A minibinder on the sheet face of ribosomal protein bS6

The surface covered by the binder is the open face of a β-sheet in small ribosomal subunit protein bS6 from Zetaproteobacteria. Aliphatic and aromatic side chains lie among charged ones here, bordered by a long loop and a short helix. The binder, a 73-residue miniprotein, meets this face with a sheet of its own. All structures and effects described here come from computation, and none has been measured.

Target sequence: MYYETIFIVNPDISQENTENIINEFVAKVEKAGGRIVKREYWGVRPLAYSIAKRKRGHYVLLVTDGEPEALRALERAISLEERVIRSLTVKLDELSDAPSPLMRRKSSASEETAQEADGEAAA

Starting binder sequence: NLYYSGGSLSARLEIDGITVWFELDRGTIWAILAYGEYIMEVEKEVNVEPNDFEKIREIIDEVVEEFKEEISQ

Predicted starting complex, target first:
Amino acid sequence: MYYETIFIVNPDISQENTENIINEFVAKVEKAGGRIVKREYWGVRPLAYSIAKRKRGHYVLLVTDGEPEALRALERAISLEERVIRSLTVKLDELSDAPSPLMRRKSSASEETAQEADGEAAA
Amino acid sequence: NLYYSGGSLSARLEIDGITVWFELDRGTIWAILAYGEYIMEVEKEVNVEPNDFEKIREIIDEVVEEFKEEISQ
């Protein structure tokens, strides 16, 4: 079962520490028998494109595949992490191949290639 | 598309090419809207029952119009 979770990390947290938080959540999902089929870092985003660049928070998308226990592990990890200021989860009937419209150029690579972001590898 | 968890309702919609993620929880709609590289977060207190899908959709349509106004400046 595919679940899509968006969470927002406190903008005062560095990108490096945000990535550490993401890695911890990924580890919790995997330990609970789930897998990450999409991982996107949308960056620090203002409220709207036309507003002067202002930190709002680090927006992160994770798509998980697994039994309900795997999603519950993610949700629990999020609820315990004080640096996550908001989260939202939806159920997906199918995994989209299209990258999210909010993908800025990936900070970890100038090439969007590394298949690290492609959910198809998890199918 | 509907996801019910702990008394909240959430879903993802596509409206006019805009992706909308929303959660209705205890009289509050929280939504994230995306189009191209634009993103907006909106939170509204509403008097709507979780099963009143027509009113929920009206509220989401209002939020979408707000987003369009913001990205057009």

Each variant carries substitutions in the binder and is compared with the parent, the best design up to that point.

Y3S with I39Y is predicted to be deleterious. The binder's Tyr3, on its first strand, lies against target Tyr3, Thr89, Val90 and Lys91, whereas serine offers only a hydrogen bond to the Lys91 backbone. On the fifth strand, Tyr39 gains a hydrogen bond to target Tyr59 but lacks the isoleucine's contact with Trp42, and the binder shifts. The new polar bonds probably fail to repay the lost packing.

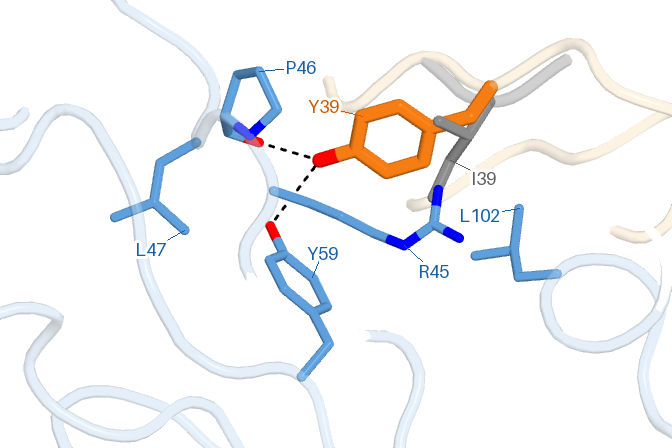
I39Y near target Arg45, Tyr59 and Leu102, with the old binder laid onto the new pose; old side chains are gray, new ones orange and target residues blue. Dashes in these pictures mark polar contacts in a single prediction; the description keeps to bonds found in a majority of the models.

The pair E70K and I71M, in the binder's helix, is predicted to be neutral. Glu70 grazes target Ala48 and the lysine grazes Tyr49, while neither residue at 71 makes lasting contact. Such marginal positions seem to tolerate even a charge reversal. The parent is kept.

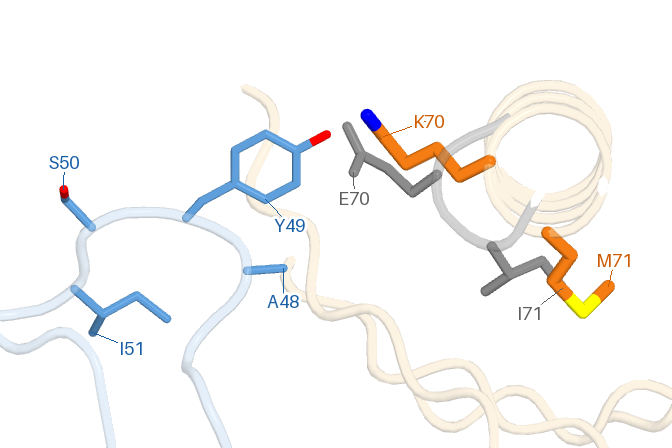
E70K and I71M beside target Ala48, Tyr49, Ser50 and Ile51.

With W21H and W30Y, predicted affinity is lower. Trp21, on the binder's third strand, donates a hydrogen bond to target Glu4 and covers Ile6, Trp42, Leu88 and Val90. Trp30, on the next strand, rests on target Arg86, Ser87 and Leu88. Smaller rings would cover less of this surface, but the variant cannot be placed reliably, so its contacts are unknown.

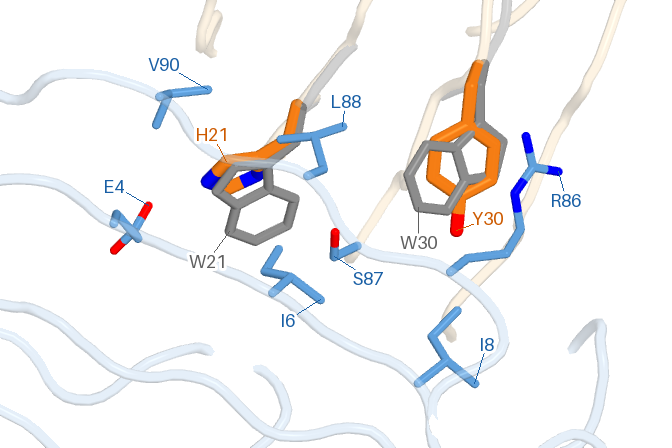
W21H and W30Y laid onto the earlier pose, near target Glu4, Ile6, Arg86 and Leu88.

W21A alone is predicted to be strongly deleterious, and no dependable complex emerges. A methyl group can neither bond to target Glu4 nor span the hydrophobic patch beside it, which suggests that the binder's position 21 is an anchor.

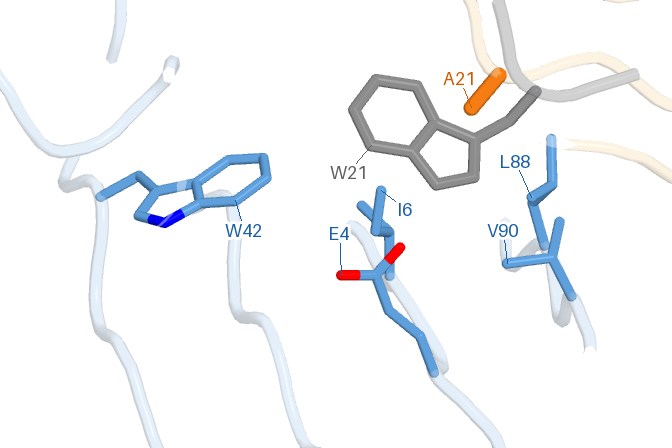
W21A with target Glu4, Ile6, Trp42, Leu88 and Val90.

With W21R, predicted affinity rises. Arginine replaces the hydrogen bond to target Glu4 with a salt bridge, and its long chain still lies on Ile6 and Leu88. It gives up target Trp42 and Val90, although the binder's Arg12 now reaches Val90. Charge pairing with partial hydrophobic cover apparently suits this site better than the indole does. This variant becomes the parent.

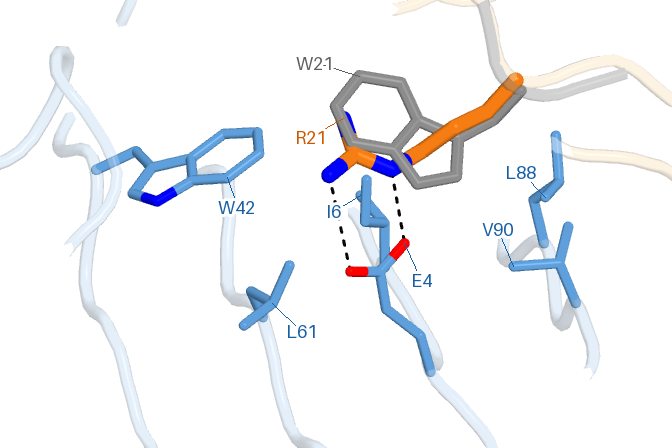
W21R with target Glu4, Ile6, Trp42 and Leu88.

E37A together with M40L is predicted to be harmful. In a binder loop, Glu37 and its replacement both just brush target Arg45 and Leu102. Position 40 trades a faint contact with target Ala48 and Tyr49 for one with Leu47. These small differences do not explain the result.

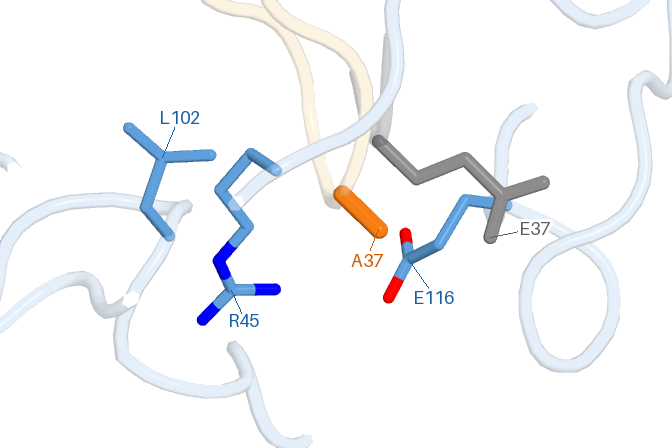
E37A near target Arg45 and Leu102.

Predicted affinity falls with E23Y. On the binder's third strand, the tyrosine packs against target Leu88, which the glutamate scarcely reaches. Elsewhere, binder Tyr3 loses target Thr89, Ile39 loses Arg45, and Glu41 swaps its hydrogen bond to Tyr59 for a salt bridge with Arg86. The local gain seems to be outweighed by disturbance across the sheet.

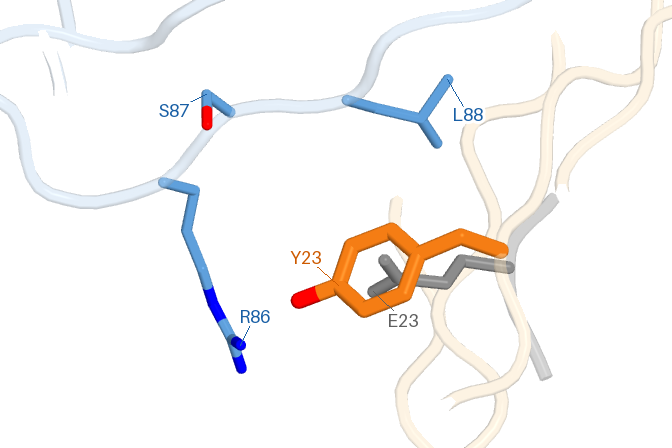
E23Y beside target Arg86, Ser87 and Leu88.

N1W with E70F is predicted to be deleterious. The binder's terminal asparagine hydrogen-bonds to target Asp93, whereas tryptophan only skims Lys91 and Asp93. Phe70 sits against target Ala48, where the glutamate in this parent meets Tyr49. The lost hydrogen bond may matter, though either substitution could be responsible.

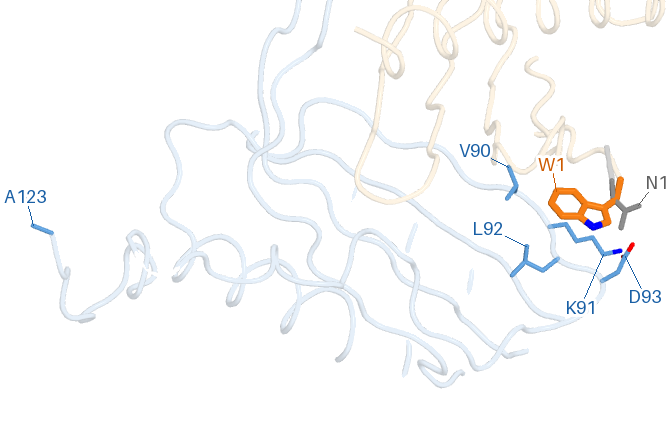
N1W near target Lys91, Leu92 and Asp93.

For R21E with E37D, predicted affinity is far lower, and the model finds no convincing placement. The binder's Glu21 would face target Glu4 with a like charge, in place of a salt bridge and the packing on Ile6 and Leu88. Repulsion is a likely cause, although shortening the lightly engaged Glu37 is not tested separately.

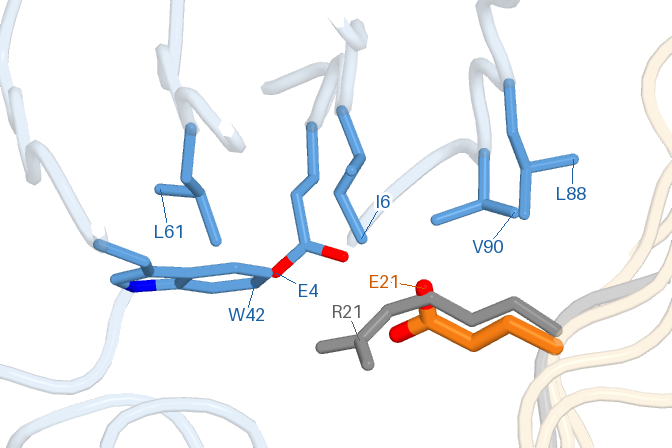
R21E with target Glu4, Ile6 and Leu88.

W30F and I39L together are predicted to be neutral. The binder's Phe30 keeps target Arg86 and Leu88 but loses Ser87. Leu39 keeps target Trp42 and Tyr59 and exchanges Arg45 for Leu102. The binder shifts, bringing its Ile32 onto target Leu88. Gains and losses appear to balance, and the parent stays.

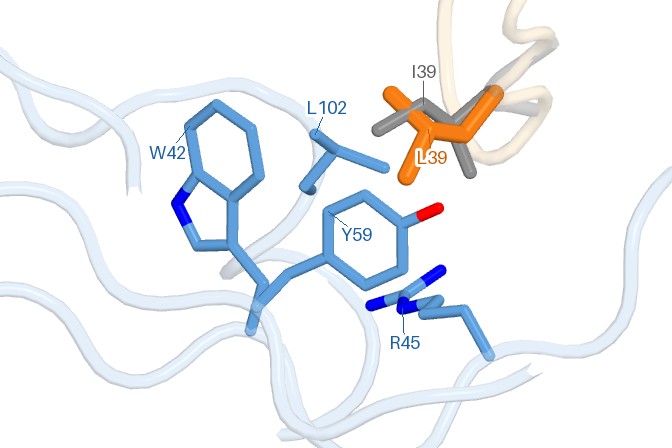
I39L among target Trp42, Arg45, Tyr59 and Leu102.

I39L paired with E41A is predicted to be beneficial. The binder's Leu39 retains the isoleucine's contacts with target Trp42, Arg45 and Tyr59 and adds Leu102. Further along the fifth strand, Ala41 gives up the glutamate's hydrogen bond and packing with target Tyr59 and meets Leu47 instead. The binder again shifts so that Ile32 reaches target Leu88. A small nonpolar residue may let this strand settle against the target loop, but neither substitution is tested alone. Both pass into the new parent.

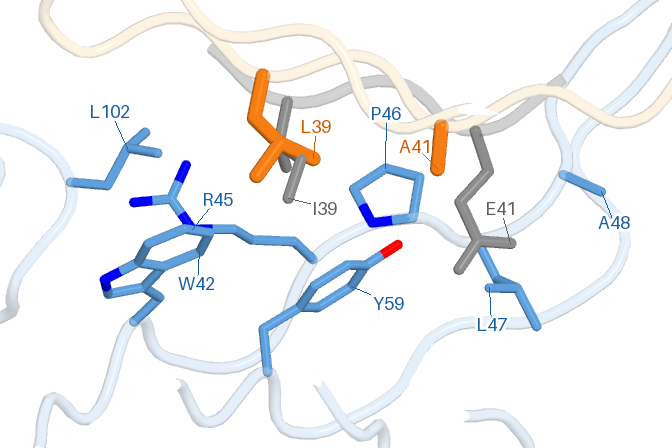
I39L and E41A with target Trp42, Arg45, Leu47, Tyr59 and Leu102.

N1Q leaves predicted affinity essentially unchanged. The longer amide packs against target Asp93 and hydrogen-bonds to it, where the asparagine in this parent makes only glancing contact. A bond at an exposed chain end may be worth little because water competes for it. Asn1 is retained.

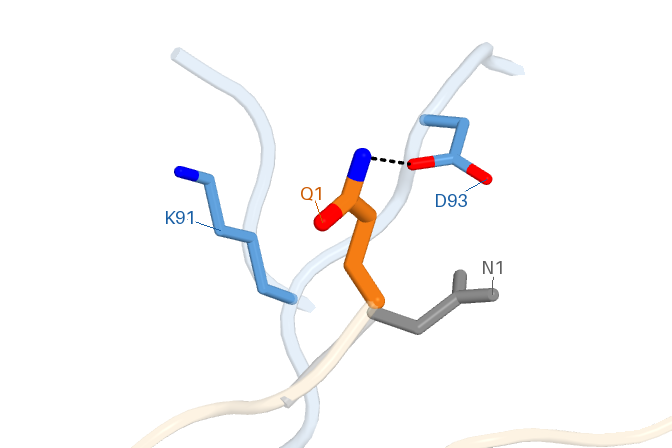
N1Q beside target Lys91 and Asp93.

The combination of Y3E and F22I is predicted to be harmful. The binder's Tyr3 now lies on target Tyr3, Leu71 and Thr89 and hydrogen-bonds to Glu75, whereas glutamate merely brushes Lys91. Position 22 hardly meets target Leu88 in either form. Loss of the ring is the likelier cause, and a new salt bridge from binder Glu37 to target Arg104 does not compensate.

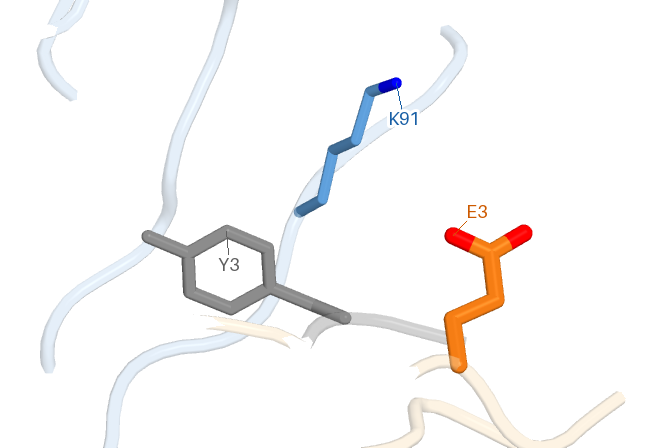
Y3E near target Lys91, with the old binder laid onto the new pose.

Y3W with A34V is predicted to be harmless, with no clear gain. The binder's Trp3 keeps the tyrosine's packing and extends it to target Val90 and Lys91, but loses the hydrogen bond to Glu75. On the fourth strand, Val34 engages target Trp42 and Leu102, where alanine barely reaches Leu102. The added packing may only offset the lost bond, and neither substitution is adopted here.

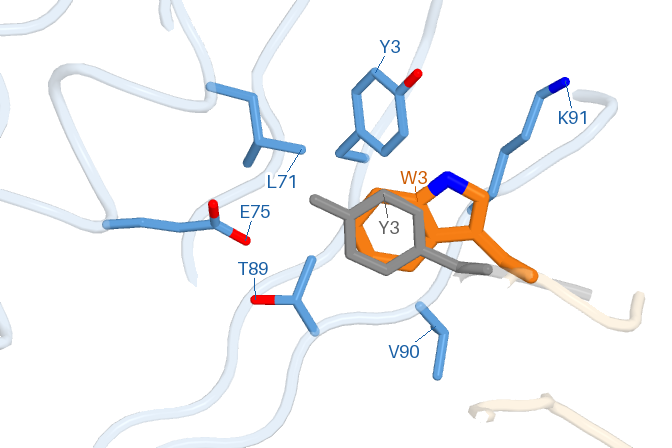
Y3W with target Tyr3, Leu71, Glu75, Thr89, Val90 and Lys91.

When Y3W is combined with S5R, predicted affinity is higher. The binder's Trp3 makes the same broad contacts, and Arg5, on the same strand, forms a salt bridge with target Glu75, which serine hardly reaches. The arginine thus engages the carboxylate that the tryptophan leaves free. Comparison with the preceding variant points to Arg5, but the two also differ at position 34, so the credit is uncertain. This variant becomes the parent.

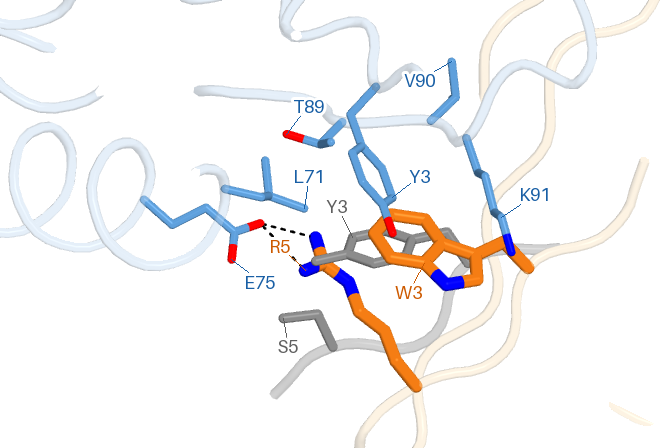
Y3W and S5R with target Tyr3, Leu71, Glu75, Thr89 and Lys91.

Predicted affinity falls sharply with R21Y and A34F. The binder's Tyr21 keeps the arginine's packing and adds target Val90, but reduces the Glu4 salt bridge to a hydrogen bond. Phe34 presses against target Trp42 and Leu102. Meanwhile, binder Trp30 loses a hydrogen bond to the target Ser87 backbone, and Ile32 loses Leu88. Both the lost charge pair and crowding by the rings may contribute.

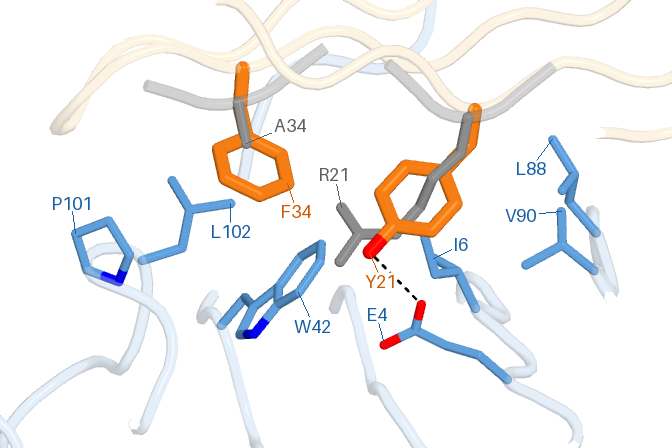
R21Y and A34F with target Glu4, Ile6, Trp42, Leu88 and Leu102.

A34M with E37Y is predicted to be strongly deleterious. In the parent, binder Ala34 lies just within reach of target Leu102, and the backbone of Glu37 hydrogen-bonds to target Arg45. The variant has no trustworthy binding geometry, so crowding near the target's short helix is only a conjecture.

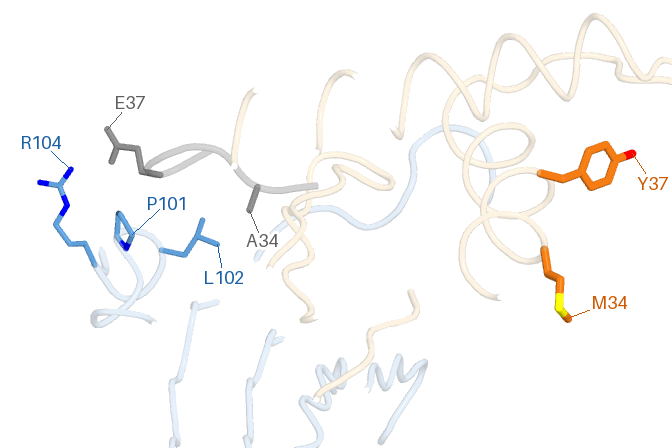
E37Y and A34M laid onto the earlier pose, near target Pro101, Leu102 and Arg104.

The best design overall carries Y3W, S5R, W21R, I39L and E41A. Its predicted affinity is much higher than that of the starting binder, and its interface is modelled with confidence.

Final binder sequence: NLWYRGGSLSARLEIDGITVRFELDRGTIWAILAYGEYLMAVEKEVNVEPNDFEKIREIIDEVVEEFKEEISQ

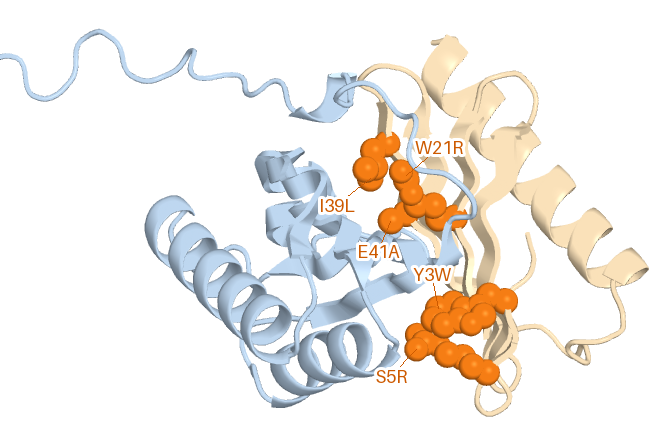
The final complex, with the target pale blue, the binder pale orange and the side chains that differ from the start as orange spheres.

The predictions favor a binder that covers the sheet's hydrophobic residues and pairs with the charges beside them. At binder position 21 they prefer arginine, which reaches target Glu4 while lying over Ile6 and Leu88. Binder Arg12 also pairs with Glu4, Arg5 with Glu75, and Glu43 with Arg86. Position 3 calls for a large aromatic ring against target Tyr3, Leu71 and Thr89, and binder Trp30 and Ile32 cover Leu88. A branched aliphatic residue at 39 fits among target Trp42, Tyr59 and Leu102. It is favored together with alanine at 41, whose backbone bonds to that of target Ala48 in the final design.

The predictions argue against alanine at binder position 21 and tyrosine at 23. Judging from paired substitutions only, they also disfavor an acid at 21, small or acidic residues at 3, bulky residues at 34 and replacement of Glu37. Positions 1, 70 and 71 offer no predicted gain among the residues tried.